Notes on a minibinder for a conjugal transfer protein

The target is a conjugal transfer protein from unclassified Methanosphaera; the sequence may be one domain of it.

Target sequence: MNSDIINTLFSNIDKIHTTQMGIGRIKRNLKLDLDDGDVVDYCIKRISEYDEVVLKGKNYYIHVDDMIFTVNKNSFTIITAHLK

Starting binder, the first reference: SIEIRVRRSEMSPAGRARVKRIVAEYLFRAKYSPATGRLLSPAERARHEAIALRLLREAEEEEEEQ

Structure prediction before any mutation:
Amino acid sequence: MNSDIINTLFSNIDKIHTTQMGIGRIKRNLKLDLDDGDVVDYCIKRISEYDEVVLKGKNYYIHVDDMIFTVNKNSFTIITAHLK
Amino acid sequence: SIEIRVRRSEMSPAGRARVKRIVAEYLFRAKYSPATGRLLSPAERARHEAIALRLLREAEEEEEEQ
């Protein structure tokens, strides 16, 4: 059932993370005014409000309003996020 | 390659509410910043709690719209 990718994504919420370079990239791309320590939790909250989740290739692409979050399906690393 | 696509509207209200509750529980339990590895400050914990409470309220609203 297609909802399995949603269940898989959110059952692995504890693994969602990014790198220090990823923090900087996400803040620039999304134009966030947040402390670095709040960026991943911001992303997790926005991801929970998804409009659509697409699993393609190695990644989830999570669409939230005008944003897209790219998350590796195996490591749950937030690779990037950007405005459409 | 294979593409699997799920819109939020394709989820049941209960399914959408469940997702929000999972995230709220994560925010209540978190002790360390996943970005920095540091212990969450009192301000960060307060922000987590506020967001978590909002998510729980939204989850309840999802199910009431049935």

Everything that follows, structures and outcomes alike, is computed rather than measured: a model predicts each complex, and its scoring of the interface stands in for binding.

1. The first trial makes the edit M11->W. M11 lies in the loop after the binder's first strand, where its flexible, greasy side chain rests against target S3 and I6. With the edit, predicted affinity is far lower, and the reference stays as it was. The model no longer places W11 against the target with any confidence, so there are no new contacts to read. A likely reason is size: indole is much bulkier than the methionine side chain, and this spot may lack room for it.

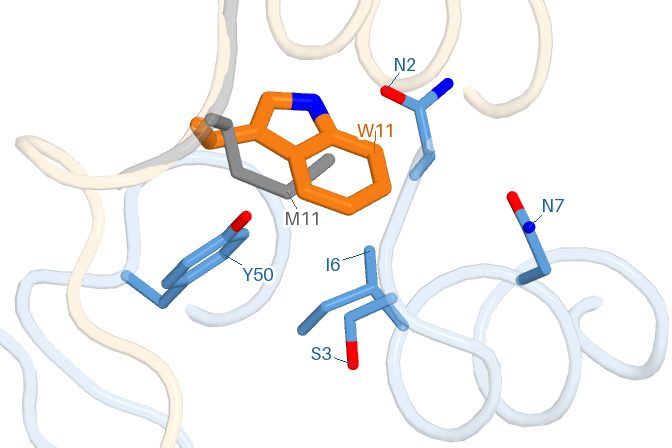
Close-up of M11->W, with the old side chain in gray, the new one in orange and target residues N2, S3, I6, N7 and Y50 in blue. Throughout, dashed lines are the polar contacts of just the one model drawn; only those that persist from model to model count as bonds in the text.

2. Trial 2 makes the edit K20->F. K20 sits on helix 1 of the binder, and its charged chain has no lasting contact with the target. The edit is predicted to improve binding, so the design with F20 becomes the reference. F20 now lies against target S48, a helix residue. Elsewhere the binder gives up some contacts: Y26 loses its H-bond to target D41, S33 its H-bond to the backbone of G37, and A35 its touch on I23. The gain probably comes from an aromatic, apolar surface where lysine contributed nothing.

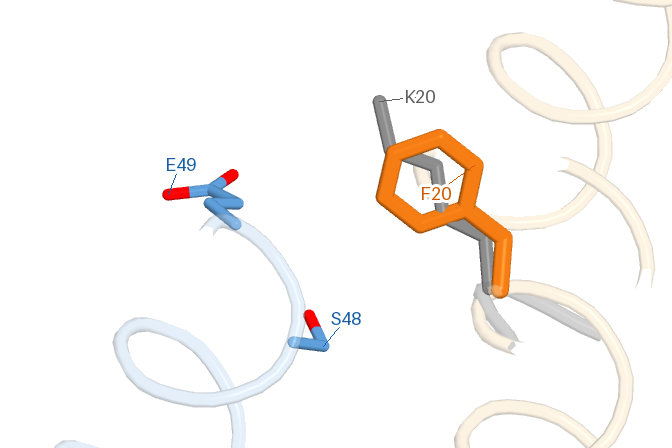
Close-up of K20->F beside target residues S48 and E49.

3. The edit here is R8->K. R8, at the end of the binder's first strand, does several jobs: its side chain H-bonds to the backbone of target Y50 and forms a salt bridge with D51, while its own backbone pairs with that of D51. By the model, the edited design is less likely to bind, and the reference is unchanged. K8 still lies along Y50 and D51 and keeps the backbone pairing, but both side-chain interactions are gone. New contacts elsewhere, including a salt bridge from binder R29 to target D14, do not make up for it. The lost H-bond to Y50 is a plausible cause, since a positive charge alone does not restore it.

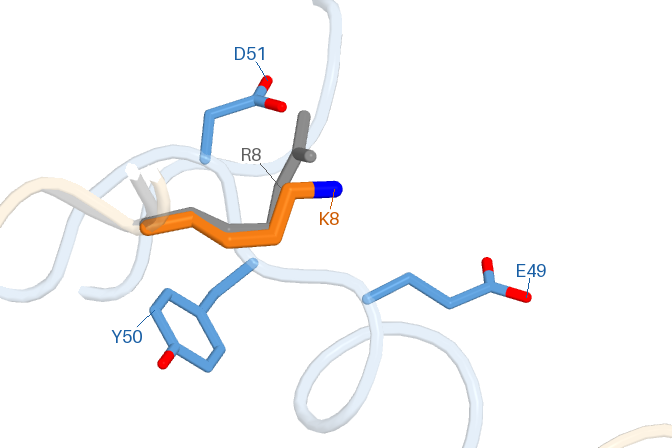
Close-up of R8->K with target residues E49, Y50 and D51.

4. Three edits arrive together: I22->L, P34->V and L55->F. I22, on helix 1, touches target F10; P34, in the loop between the helices, touches V40; L55, on helix 2, just reaches S48. The combination is predicted to be deleterious, and the reference stays. Yet L22 keeps F10, V34 adds H17 to V40, and F55 lies against K45 and S48. The only listed loss is the contact between binder I51 and target K45. These contacts do not explain the result, and nothing here separates the three edits.

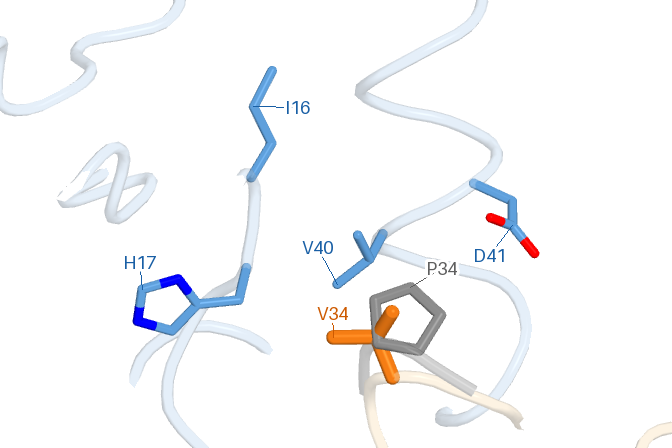
Close-up of P34->V with target residues I16, H17, V40 and D41.

5. Trial 5 returns to position 8 with the edit R8->S, again replacing the arginine that bonds to the backbone of target Y50 and pairs its charge with D51. The predicted effect is neutral, and the reference is kept. S8 loses the salt bridge, as a residue without charge must, but its side chain still H-bonds to the backbone of Y50, and the backbone pairing with D51 survives. Set beside R8->K, this suggests that the H-bond to Y50 matters more here than the charge.

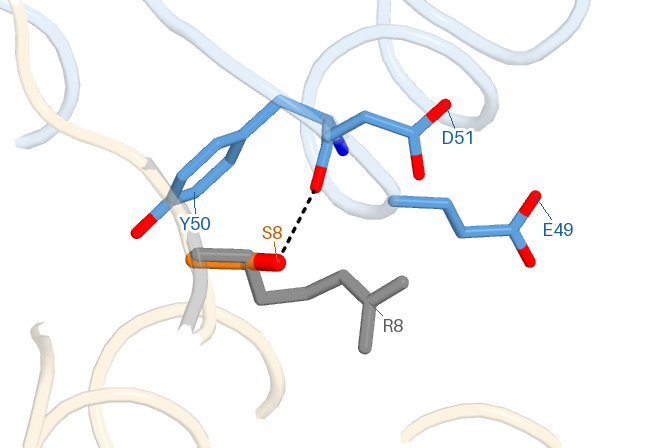
Close-up of R8->S with target residues E49, Y50 and D51.

6. The edit is E3->D. E3 lies in the loop just before the first strand, resting on target V54 and K56 and forming a salt bridge with K56. Predicted affinity is about the same, so the reference does not change. D3 carries the same charge on a shorter side chain; it still touches K56 but loses both V54 and the salt bridge. The likely reading is that this salt bridge adds little to the predicted binding.

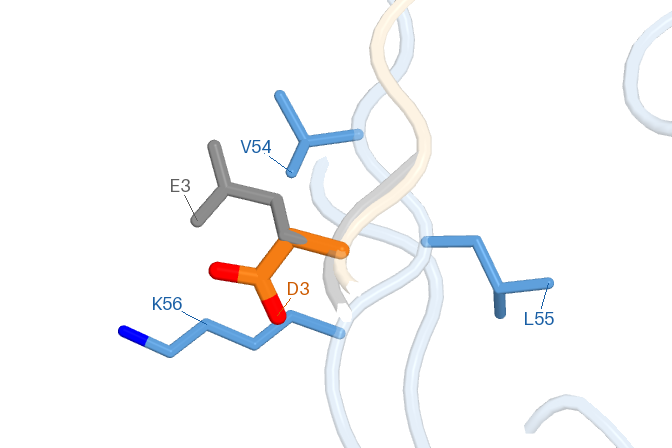
Close-up of E3->D with target residues V54, L55 and K56.

7. Next comes the edit I22->W, on helix 1, where the isoleucine meets the ring of target F10. The edit is expected to reduce affinity, and I22 stays in the reference. W22 actually touches more of the target, reaching N7 and S11 as well as F10. More contact does not mean better predicted binding here; the bulk of tryptophan may cost more in fit than its extra reach returns.

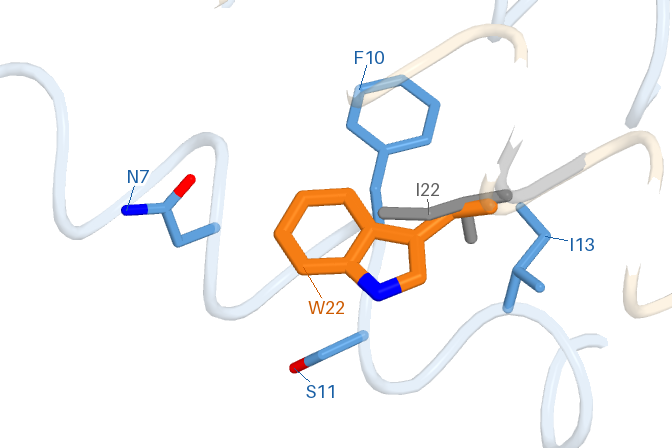
Close-up of I22->W with target residues N7, F10, S11 and I13.

8. Trial 8 makes the edit L27->I, also on helix 1, where leucine only grazes target D41. The design is predicted to bind less well, and the reference keeps L27. I27 has no lasting contact with the target. Around it, binder I22 gains I13 and R29 gains a salt bridge with D14, while R8 loses its salt bridge with D51. Leucine and isoleucine are equally apolar and alike in size, so the contacts leave this drop largely unexplained.

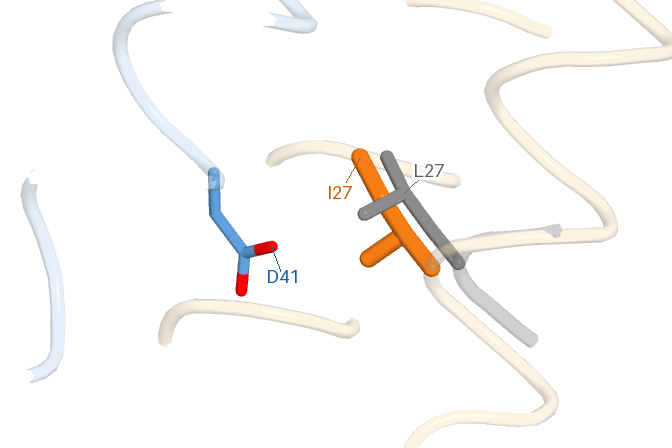
Close-up of L27->I with target residue D41.

9. The edit E3->V removes the charge at position 3, where glutamate touches target V54 and K56 and forms its salt bridge with K56. By the model, the edited design is neither more nor less likely to bind, and the reference stands. V3 still rests on K56 but not on V54, and binder E44 no longer sits near the like charge of target D38. As with E3->D, losing the salt bridge goes without a visible penalty, which fits a minor role for it.

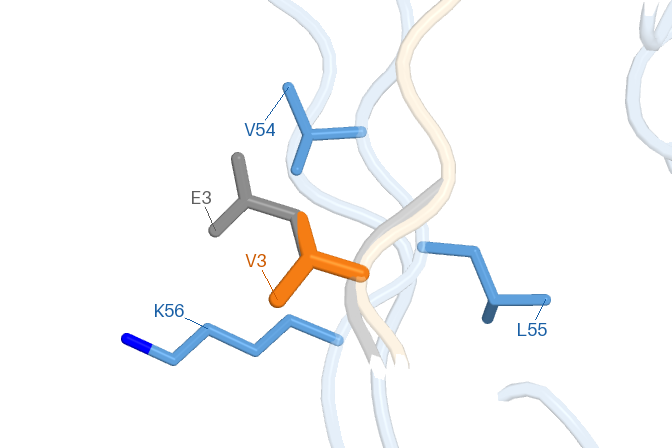
Close-up of E3->V with target residues V54, L55 and K56.

10. The edit I2->S falls near the start of the binder chain, where I2 only brushes target L55, K56 and G57. It is predicted to be neutral, and the reference is unchanged. S2 has a glancing contact with L55 alone, and the neighbouring E3 loses its salt bridge with K56. A greasy side chain with so little contact probably had little to contribute, so a small polar one costs nothing noticeable.

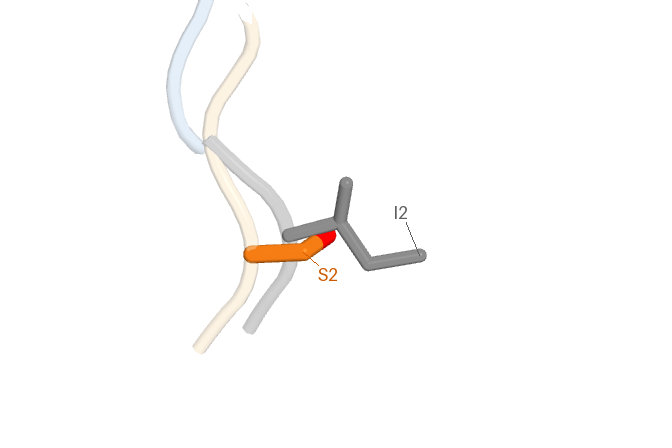
Close-up of I2->S, where no target residue is close enough to be drawn.

11. Trial 11 combines Y26->P, H48->R and A52->Y. Y26, on helix 1, lies against target I13, D14 and I44; H48, on helix 2, H-bonds to D41 and rests on it; A52, also on helix 2, has no lasting contact. Together the edits are predicted to impair binding severely, and the reference stays. None of the three new residues is placed with confidence. Proline fits poorly within a helix and may well disturb this one, but the trial cannot assign the blame.

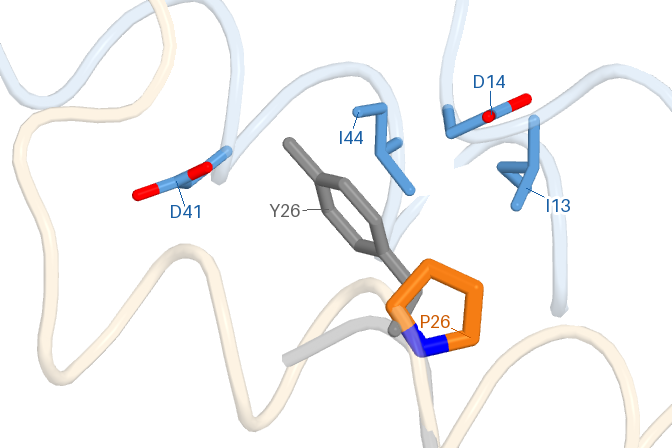
Close-up of Y26->P with target residues I13, D14, D41 and I44.

12. The edit is V6->L. V6 is in the first strand, its side chain against target N2, I5 and I6 and its backbone H-bonded to that of V53. Predicted affinity is lower, and valine remains in the reference. L6 keeps all of these contacts, and its neighbours even gain some: I4 touches N2, and the backbone of R5 H-bonds to N2. Binder A35, however, loses G37. Since leucine is just as apolar but larger, a tight fit around position 6 is the likelier problem.

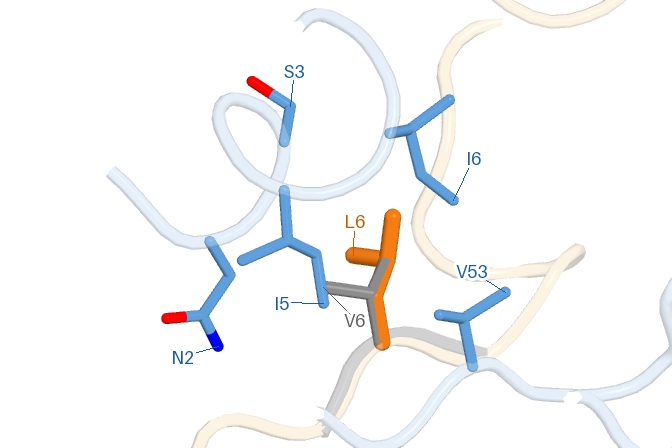
Close-up of V6->L with target residues N2, S3, I5, I6 and V53.

13. Trial 13 makes the edit A35->S, in the loop between the binder's helices, where alanine touches only target G37. The edit is predicted to be beneficial, and S35 joins F20 in the reference. The serine side chain H-bonds to the backbone of D36, G37 and V40 and also touches G37 and V40. Y26 loses its contact with I44, and E44 moves away from the like charge of D38. The likely gain is a small polar group placed where the target offers backbone to bond with.

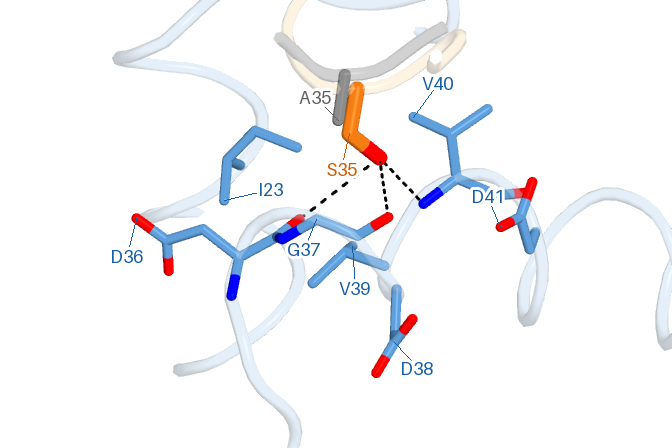
Close-up of A35->S with target residues I23, D36, G37, D38, V39, V40 and D41.

14. Three edits come together: E3->R, I22->G and H48->N. E3 has its salt bridge with target K56, I22 its contact with F10, and H48 its H-bond to D41. The combined design is far less likely to bind, by the model, and the reference is kept. None of the new residues has a reliable placement. R3 would bring positive charge towards K56, and G22 has no side chain to meet F10; either could hurt, but the edits cannot be told apart.

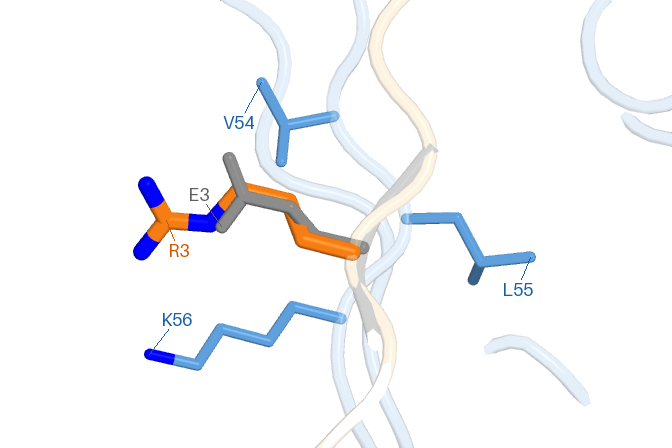
Close-up of E3->R with target residues V54, L55 and K56.

15. The edit F20->L revisits helix 1, where the phenylalanine now lies against target S48 and E49. Predicted affinity is much lower, and F20 stays. L20 still touches S48 but not E49. Nearby, V19 loses S48, P34 loses D41, and S35 loses its H-bond to the backbone of G37. Leucine is apolar too, so greasiness alone seems not to be enough; the larger aromatic ring is probably what counts.

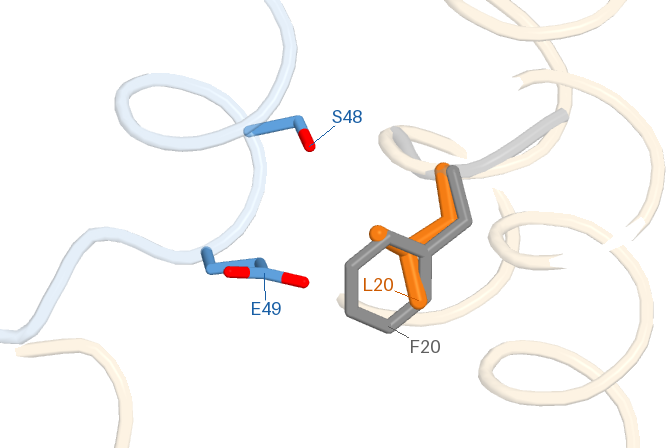
Close-up of F20->L with target residues S48 and E49.

16. This trial joins Y26->F, L27->I and E65->Q. Y26 lies against target I13 and D14, while L27, on the same helix, and E65, near the end of helix 2, have no lasting contact. The set is expected to enhance affinity, and all three edits enter the reference. F26 touches I13, D14 and I44, and I27 now meets I44; Q65 still touches nothing. Binder V23 also gains I44, R47 gains a salt bridge with D35, and H48 an H-bond to the backbone of G37, while I22 loses F10. Apolar side chains suit the isoleucines here, though no single edit can take the credit, and L27->I alone did worse in an earlier reference.

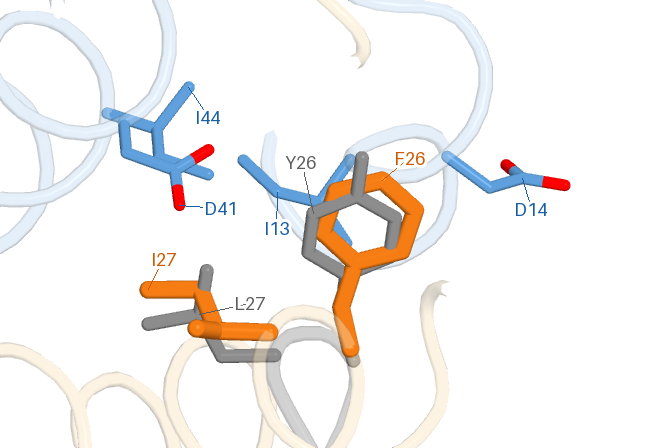
Close-up of Y26->F and L27->I with target residues I13, D14, D41 and I44.

17. The edits are V6->F, F20->S and E58->Y. V6 touches target I5 and I6, F20 touches S48 and E49, and E58, on helix 2, forms a salt bridge with K45 while lying close to the like charge of E49. The trio is predicted to be strongly deleterious, and the reference does not move. F6 reaches N2 and S3 as well as I5 and I6, and keeps the backbone bond to V53, but S20 and Y58 touch nothing lasting. Lost contacts at positions 20 and 58 are a reasonable suspicion, not a proven cause.

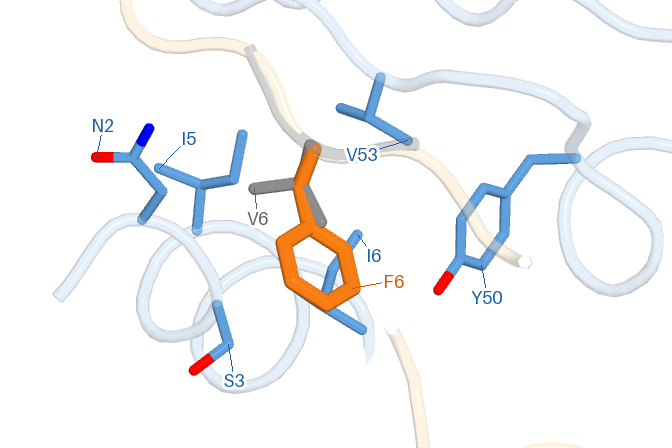
Close-up of V6->F with target residues N2, S3, I5, I6, Y50 and V53.

18. Trial 18 makes the edit F20->S alone, again removing the ring that lies against target S48 and E49. Binding is predicted to be far weaker, and F20 is retained. S20 has no lasting contact with the target, and V23 and I27 both lose I44, though I22 regains F10 and P34 regains D41. Serine is small and polar, so it probably cannot replace the aromatic surface. This single edit is enough for a large drop, so it may account for much of the previous result.

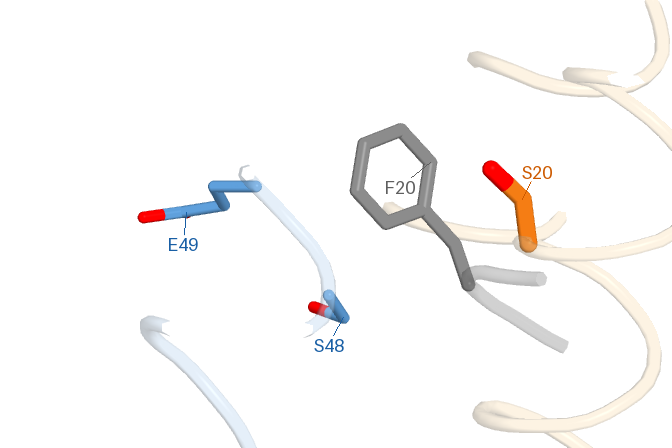
Close-up of F20->S with target residues S48 and E49.

The overall best is the design from trial 16, predicted to be far more likely to bind than the start. It carries K20->F, A35->S, Y26->F, L27->I and E65->Q.

Best design: SIEIRVRRSEMSPAGRARVFRIVAEFIFRAKYSPSTGRLLSPAERARHEAIALRLLREAEEEEEQQ

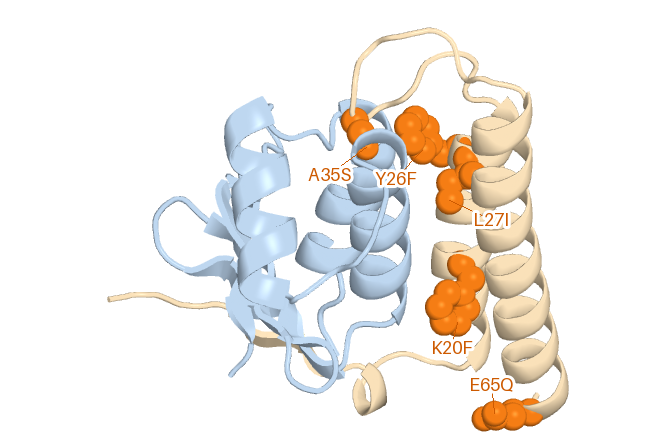
The whole final complex, target in pale blue and binder in pale orange, with the side chains that differ from the start as orange spheres.

What does this target want from a binder? The predictions favor a first strand that pairs its backbone with target D51, V53 and L55, with a valine at position 6 against I5 and I6; leucine there does worse. At position 8, keep a side chain that H-bonds to the backbone of Y50: arginine and serine do about equally well, lysine worse. Position 3 tolerates loss of its salt bridge, and position 2 asks for little.

On helix 1, position 20 wants phenylalanine over S48 and E49; lysine, leucine and serine all do worse. Positions 26 and 27 favor apolar side chains near I13 and I44, with the doubt that these edits were rewarded only together. In the loop between the helices, a serine at 35 suits the exposed backbone of D36, G37 and V40. On helix 2, R47 and H48 face the acidic stretch at D35, D38 and D41, and E58 faces K45; this matching of charge and polarity is sensible, but no trial tests it alone.

The predictions advise against tryptophan at positions 11 and 22, and against judging an edit by added contacts alone.